# Editing a minibinder against a recombinase

The binder covers a largely helical surface of a recombinase from Eubacteriales, where hydrophobic side chains lie among charged residues and flanking loops. It is an 84-residue minibinder that meets this surface with two helices.

Target sequence: MSESIKAWAYSRIDAPEDSHGSLKHQDQQLCEYAEKMGFEVVGHSQDLAAAYSLDRPGLKALTDAVMEGKINSLLVMDSFRISLDLKKTAAYGAFLQSFGVRTYSPDQGMLAELSTLEETMKTGNNIQQTSE

Starting binder: MSEEERERERRIRRLRRRIFRLYMIIVSLYLMVFHIMYILKMDKDLSEEEKRILEEEIKLLKEEAEEYDKELQEVERELEEVSQ

Nothing here is measured: the structures are predictions, and every outcome comes from comparing predicted interfaces. Each variant is made from the best design so far, the current lead, and judged against it. Edited positions always belong to the binder.

## 1. H35F

H35, on the first helix, has no steady contact with the target. What does phenylalanine do in its place?

Computed binding stays about the same. F35 also finds no lasting partner, which probably explains the lack of effect. The starting design remains the lead.

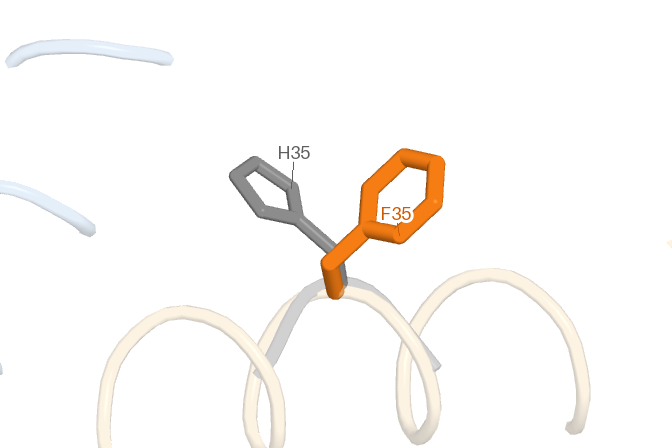
H35F, with the old side chain gray and the new one orange; target residues, blue in the close-ups, are too distant to be drawn here. Only one of the repeated predictions is pictured each time, with dashes for its possible hydrogen bonds; some don't hold up in repeat predictions, and the text doesn't count them.

## 2. Y23Q/F34L

Y23 lies against target L86, K87, T123, G124 and I127, and F34 against target L54, A91, Y92 and F95. How does the binder fare with glutamine and leucine replacing these first-helix rings?

The pair is predicted to weaken binding greatly, and the model cannot place the binder with confidence. Losing broad aromatic surfaces is a plausible cause, though neither edit can be blamed individually.

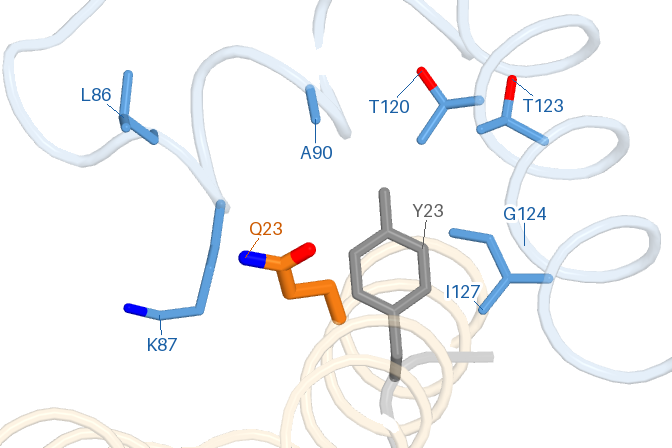
Y23Q near target L86, K87, T123, G124 and I127.

## 3. F20T

F20, on the first helix, rests on the target's loop residues G124, N125 and Q128. What happens with a small, polar threonine here?

Computed binding goes up, and F20T enters the lead. T20 makes no steady target contact, so new interactions do not explain the gain. A bulky hydrophobic ring may simply suit this polar loop poorly.

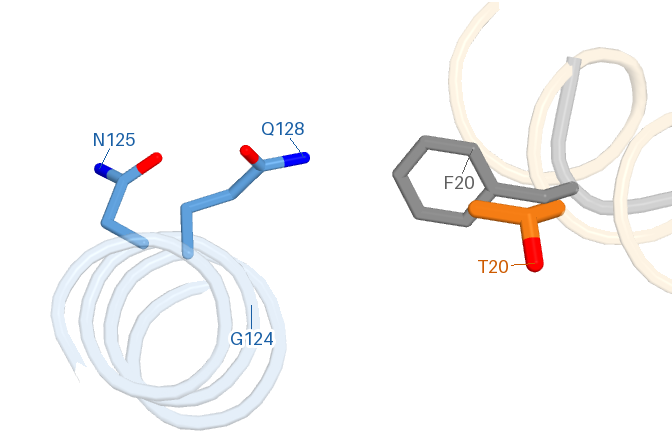
F20T with target G124, N125 and Q128.

## 4. Y23W/L31T

In the current lead, Y23 touches target L86 and K87, while L31 sits on target A94 and F95. What follows from enlarging the first and making the second smaller and polar?

This variant comes out behind in the prediction. W23 keeps those partners and adds target T120 and M121, but T31 only grazes target A91. Lost hydrophobic packing at 31 may outweigh the larger ring's reach, although the edits are not tested separately.

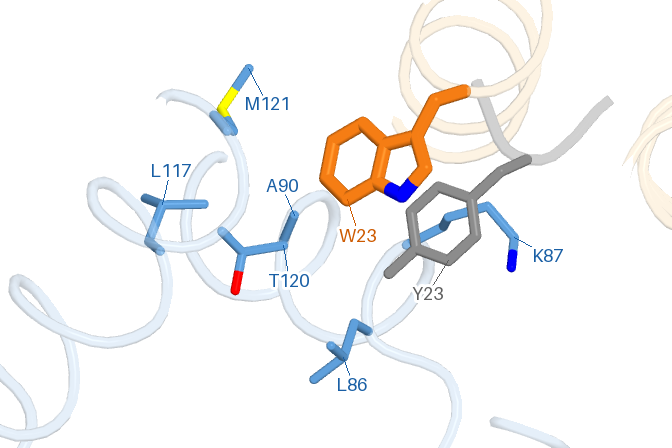
Y23W among target L86, K87, T120 and M121.

## 5. H35F

H35 still has no steady target contact. What does phenylalanine do now that the binder carries T20?

The variant is predicted to bind more tightly, and H35F is carried forward. F35 packs against target S98, while binder M37 loses its packing on target M67. Perhaps the binder sits slightly differently with T20, bringing the ring within reach. An edit's value can depend on the rest of the sequence.

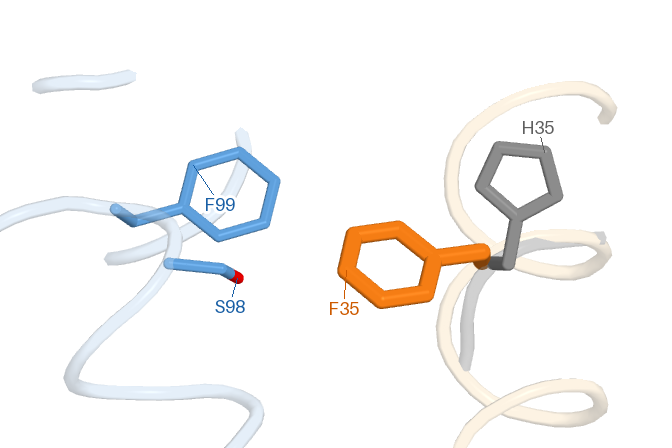
H35F beside target S98 and F99.

## 6. K41P

K41, late in the first helix, packs against target D64, M67 and E68 and forms salt bridges with the two acids. How does proline compare?

Computed binding falls steeply, and no reliable binding pose emerges. Proline has no charge to pair with the acids and lacks the backbone NH that a helix uses for hydrogen bonding. Either could contribute.

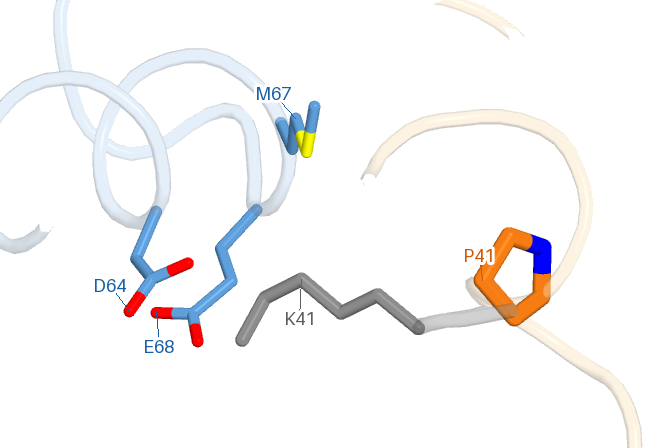
K41P overlaid on the earlier design's pose, with target D64, M67 and E68.

## 7. L72I

L72, on the second helix, leans on target K87. Does switching to its isomer, isoleucine, matter?

The edit is predicted to weaken binding sharply, leaving the binder's position uncertain. Isoleucine branches closer to the backbone and favors helices less, which might disturb local packing. The old contact alone does not account for so large an effect.

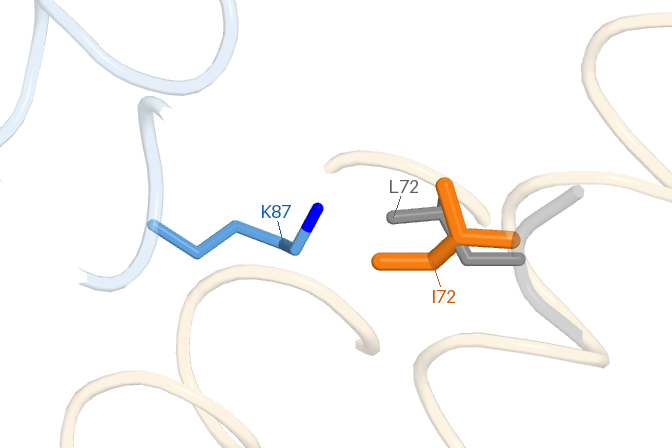
L72I superimposed on the earlier design's pose, near target K87.

## 8. Y23F/Y38M

Y23 now rests on target K87, and Y38, farther along the same helix, on target M67 and F99. What if one loses its hydroxyl and the other becomes methionine?

The variant comes out far behind in the prediction, with no dependable placement on the target. The hydroxyl at 23, the flat ring at 38, or both may be needed.

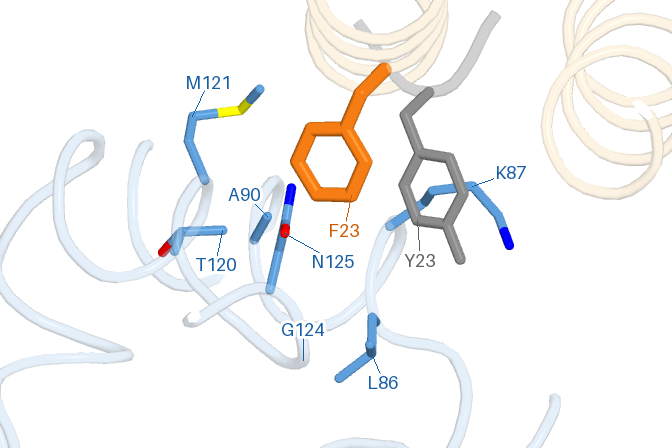
Y23F with target L86, K87, T120, M121 and G124.

## 9. K41I

K41 pairs with target D64 and E68 and lies against target M67. How does a hydrophobic isoleucine fare there?

Predicted binding is much weaker, and the model settles on no convincing arrangement. Isoleucine keeps the backbone NH that proline lacks, yet both fare badly. Their shared loss of a long, positively charged side chain is the likeliest explanation.

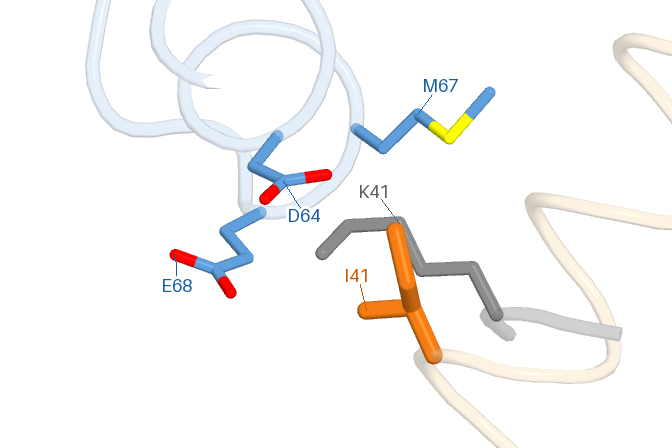
K41I facing target D64, M67 and E68.

## 10. K62H

K62, on the second helix, forms a salt bridge with target D55. What changes with histidine?

Computed binding goes down a long way. H62 has no steady target contact, although binder Y23 gains a hydrogen bond to the backbone of target L86. Histidine is shorter and mostly uncharged at neutral pH, so it is probably a poor partner for the aspartate.

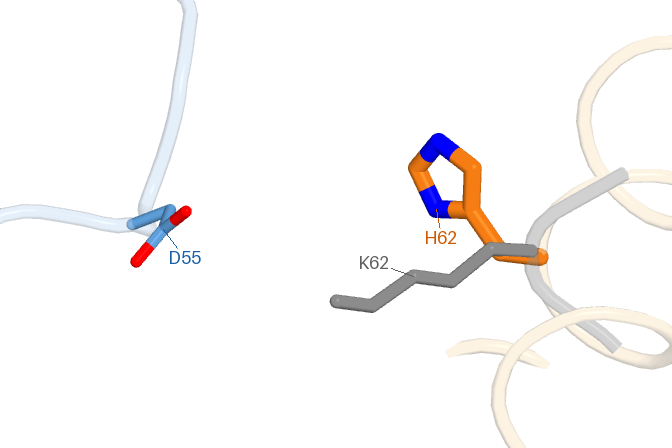
K62H with target D55.

## 11. I26T/M37Q

I26 packs against target K87, and M37 only brushes target M67. What is the effect of making both first-helix positions polar?

Together the edits are predicted to strengthen binding, and both join the lead. T26 still meets K87, and Q37 still just skims M67. The gains appear elsewhere: binder T20 hydrogen-bonds to target N125, binder Y23 hydrogen-bonds to the backbone of target T120, and binder Y30 packs on target K87. The helix may settle more snugly, but neither edit can take sole credit.

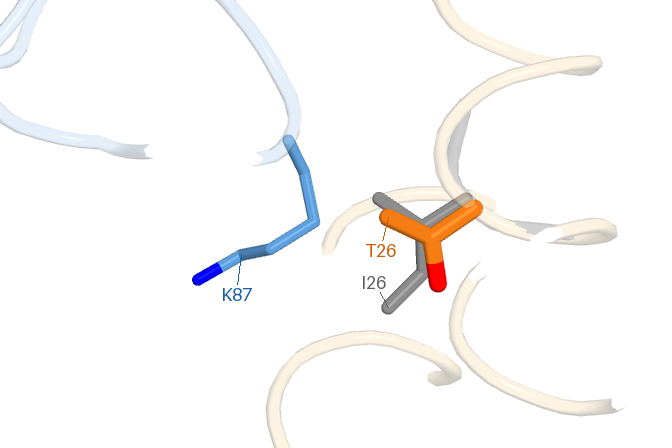
I26T next to target K87.

## 12. Y30M

Y30, midway along the first helix, lies against target K87 and K88. What does a flexible methionine do here?

The variant is predicted to bind far more weakly, and its docking becomes uncertain. A tyrosine ring offers a broad face to lysine's hydrocarbon stem and can attract its positive charge. Methionine probably reproduces neither role well.

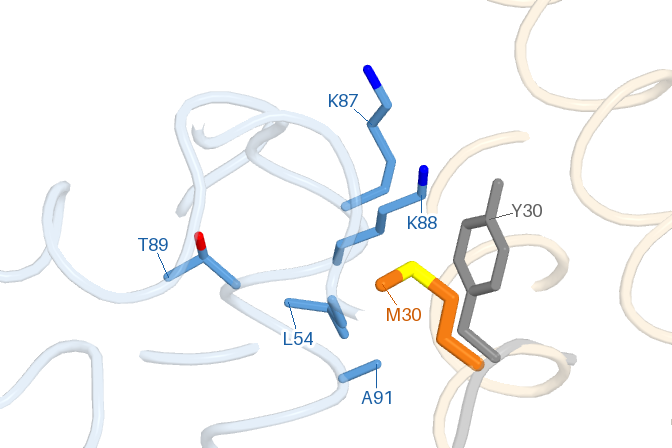
Y30M laid over the earlier design's pose, with target L54, K87, K88 and A91.

## 13. L79M

L79, near the end of the second helix, touches target I127. How does methionine compare with this leucine?

Computed binding is essentially unchanged, so the lead keeps L79. M79 makes no steady contact with the target, suggesting that the packing on I127 contributes little.

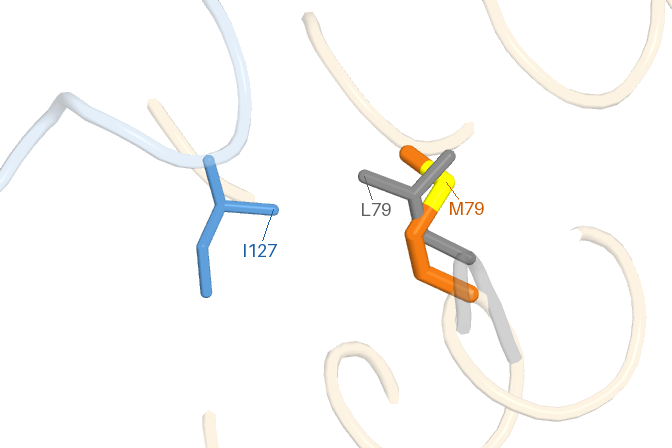
L79M near target I127.

## 14. E76Y

E76, on the second helix, has no lasting target partner. What comes of putting tyrosine there?

Computed binding goes down. Y76 finds no steady partner either. Binder F35 gains packing on target F95, while binder Y23 loses its packing on target M121. The effect may therefore be indirect, and the contacts give no clear cause.

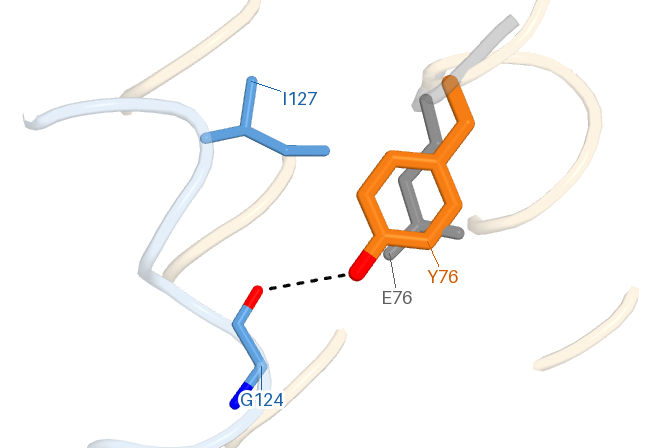
E76Y with target G124 and I127.

## 15. R16D/I19L

R16 hydrogen-bonds to the backbone of target Q128 and packs on Q129, while I19 lightly touches target N125 and I127. What happens with aspartate and leucine at these first-helix positions?

The prediction puts this variant far behind. The binder shifts, and neither new residue holds a steady target contact. Binder T20 loses its hydrogen bond to target N125, and binder Y23 its packing on target M121 and G124. Aspartate lacks arginine's reach and hydrogen-bond donors, which may release the loop, but I19L could also contribute.

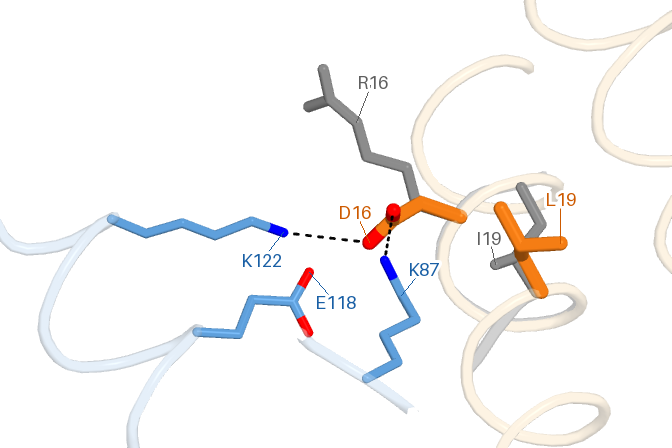
R16D/I19L with target K87, E118 and K122, the old binder overlaid on the new pose.

## 16. E66R

E66, on the second helix, forms a salt bridge with target K88. What does reversing its charge do?

The edit is predicted to weaken binding. R66 has no steady target contact, as might be expected of a positive side chain near lysine. Binder T20 and Y23 also lose their hydrogen bonds to target N125 and T120, and Y23 slips off target M121, so the salt bridge may help position the whole binder.

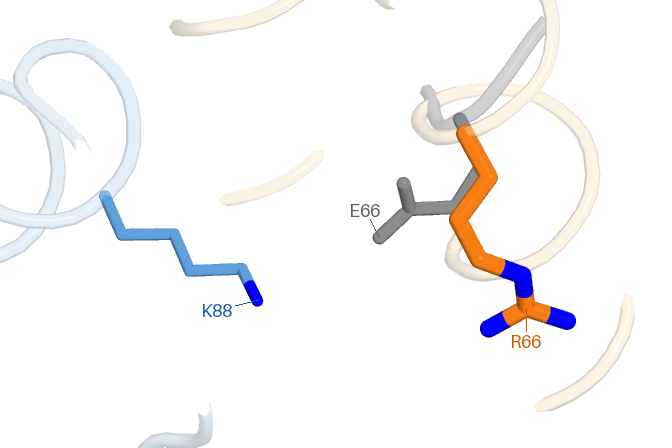
E66R beside target K88.

## 17. V27W

V27, on the first helix, nestles among target K87, A90, A91 and M121. How does the much larger tryptophan fare?

Computed binding drops heavily, and the model finds no trustworthy pose. The target's small alanines let the helices approach closely, probably leaving too little room for a double ring.

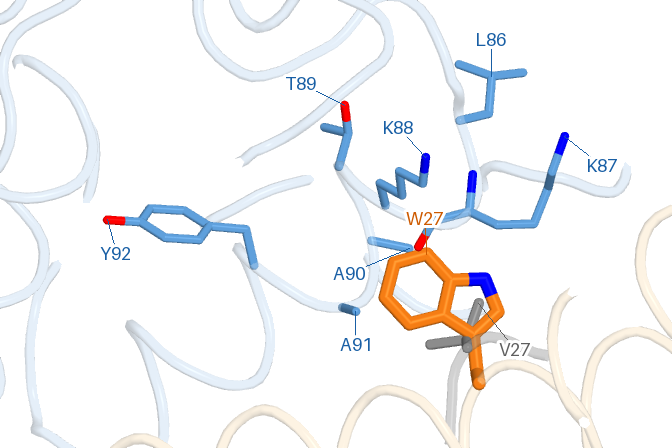
V27W placed on the earlier design's pose, with target K87, K88, A90 and A91.

## 18. V27I/L31I

V27 contacts target K87, A90, A91 and M121, and L31, one turn along, contacts target A94 and F95. What if both become isoleucine?

Predicted binding is far weaker, with no confidently modelled complex. Extra bulk at 27 would fit the tryptophan result, while branching near the backbone at 31 is shared with the earlier threonine. Either or both could spoil the fit, even though the side chains stay hydrophobic.

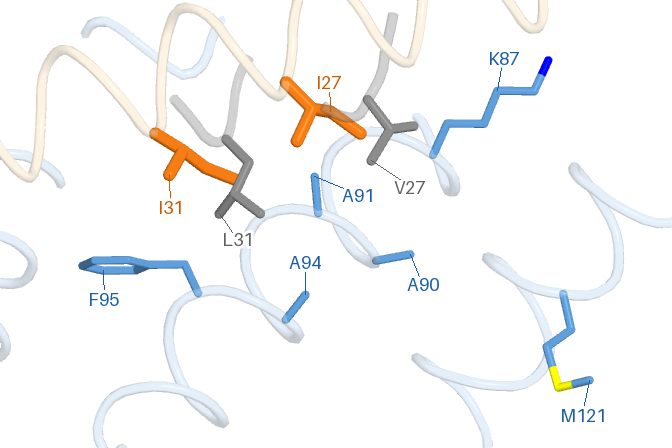
V27I/L31I with target K87, A90, A91, A94, F95 and M121.

## 19. Y23T/T26D

Y23 packs on target K87, M121, T123 and G124 and hydrogen-bonds to the backbone of target T120 and G124. T26 touches target K87. What do threonine at 23 and aspartate at 26 bring?

The variant comes out far behind in the prediction, and where it would sit is unclear. Threonine probably cannot span tyrosine's contacts. Aspartate might attract K87 but is unfavorable in mid-helix, and the two effects cannot be separated.

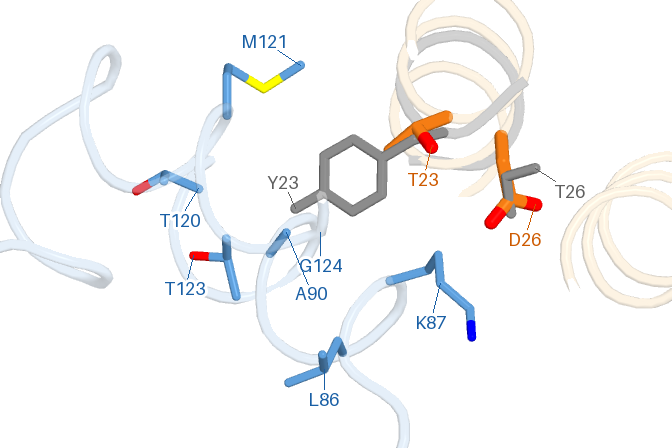
Y23T/T26D mapped onto the earlier design's pose, with target K87, T120, M121, T123 and G124.

## What this target wants from a binder

The best design is variant 11, which carries F20T/I26T/H35F/M37Q. It has a confidently modelled interface and is predicted to bind far more tightly than the starting design.

Its sequence: MSEEERERERRIRRLRRRITRLYMITVSLYLMVFFIQYILKMDKDLSEEEKRILEEEIKLLKEEAEEYDKELQEVERELEEVSQ

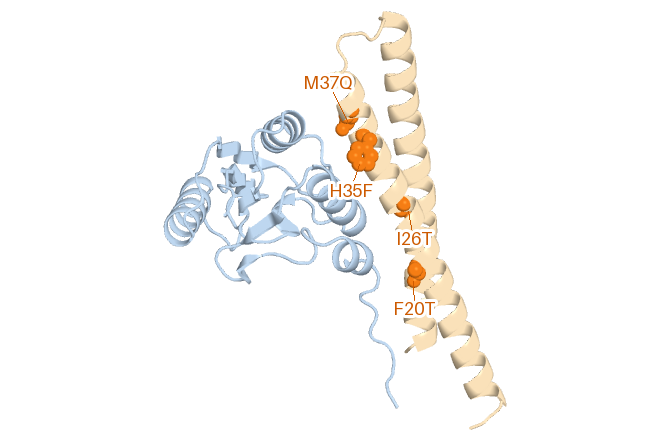
The whole final complex, with the target pale blue, the binder pale orange and side chains that differ from the start as orange spheres.

The predictions favor a first helix with closely fitted hydrophobic and aromatic side chains: Y30 against target K87 and K88, small V27 against target A90 and A91, and F35 at target S98 once T20 is present. Y23, L31, F34 and Y38 also carry the interface, though each is edited only alongside another position.

Toward the target loop spanning G124 to Q129, the predictions favor small, polar T20 over phenylalanine, and the best design keeps R16 to hydrogen-bond with the backbone. Polar T26 and Q37 are favored as a pair.

Complementary charges are favored too: binder K41 for target D64 and E68, and binder E66 for target K88. Lysine is preferred to histidine at 62, although its bridge to target D55 is not among the best design's contacts. On the second helix, L72 packs on target K87, while position 79 tolerates methionine.

The predictions argue against removing or reversing those charges, crowding position 27, giving up the ring at 30, or placing tyrosine at 76. They also warn against assuming that similar side chains are interchangeable, since even isoleucine for leucine at 72 sharply lowers computed binding.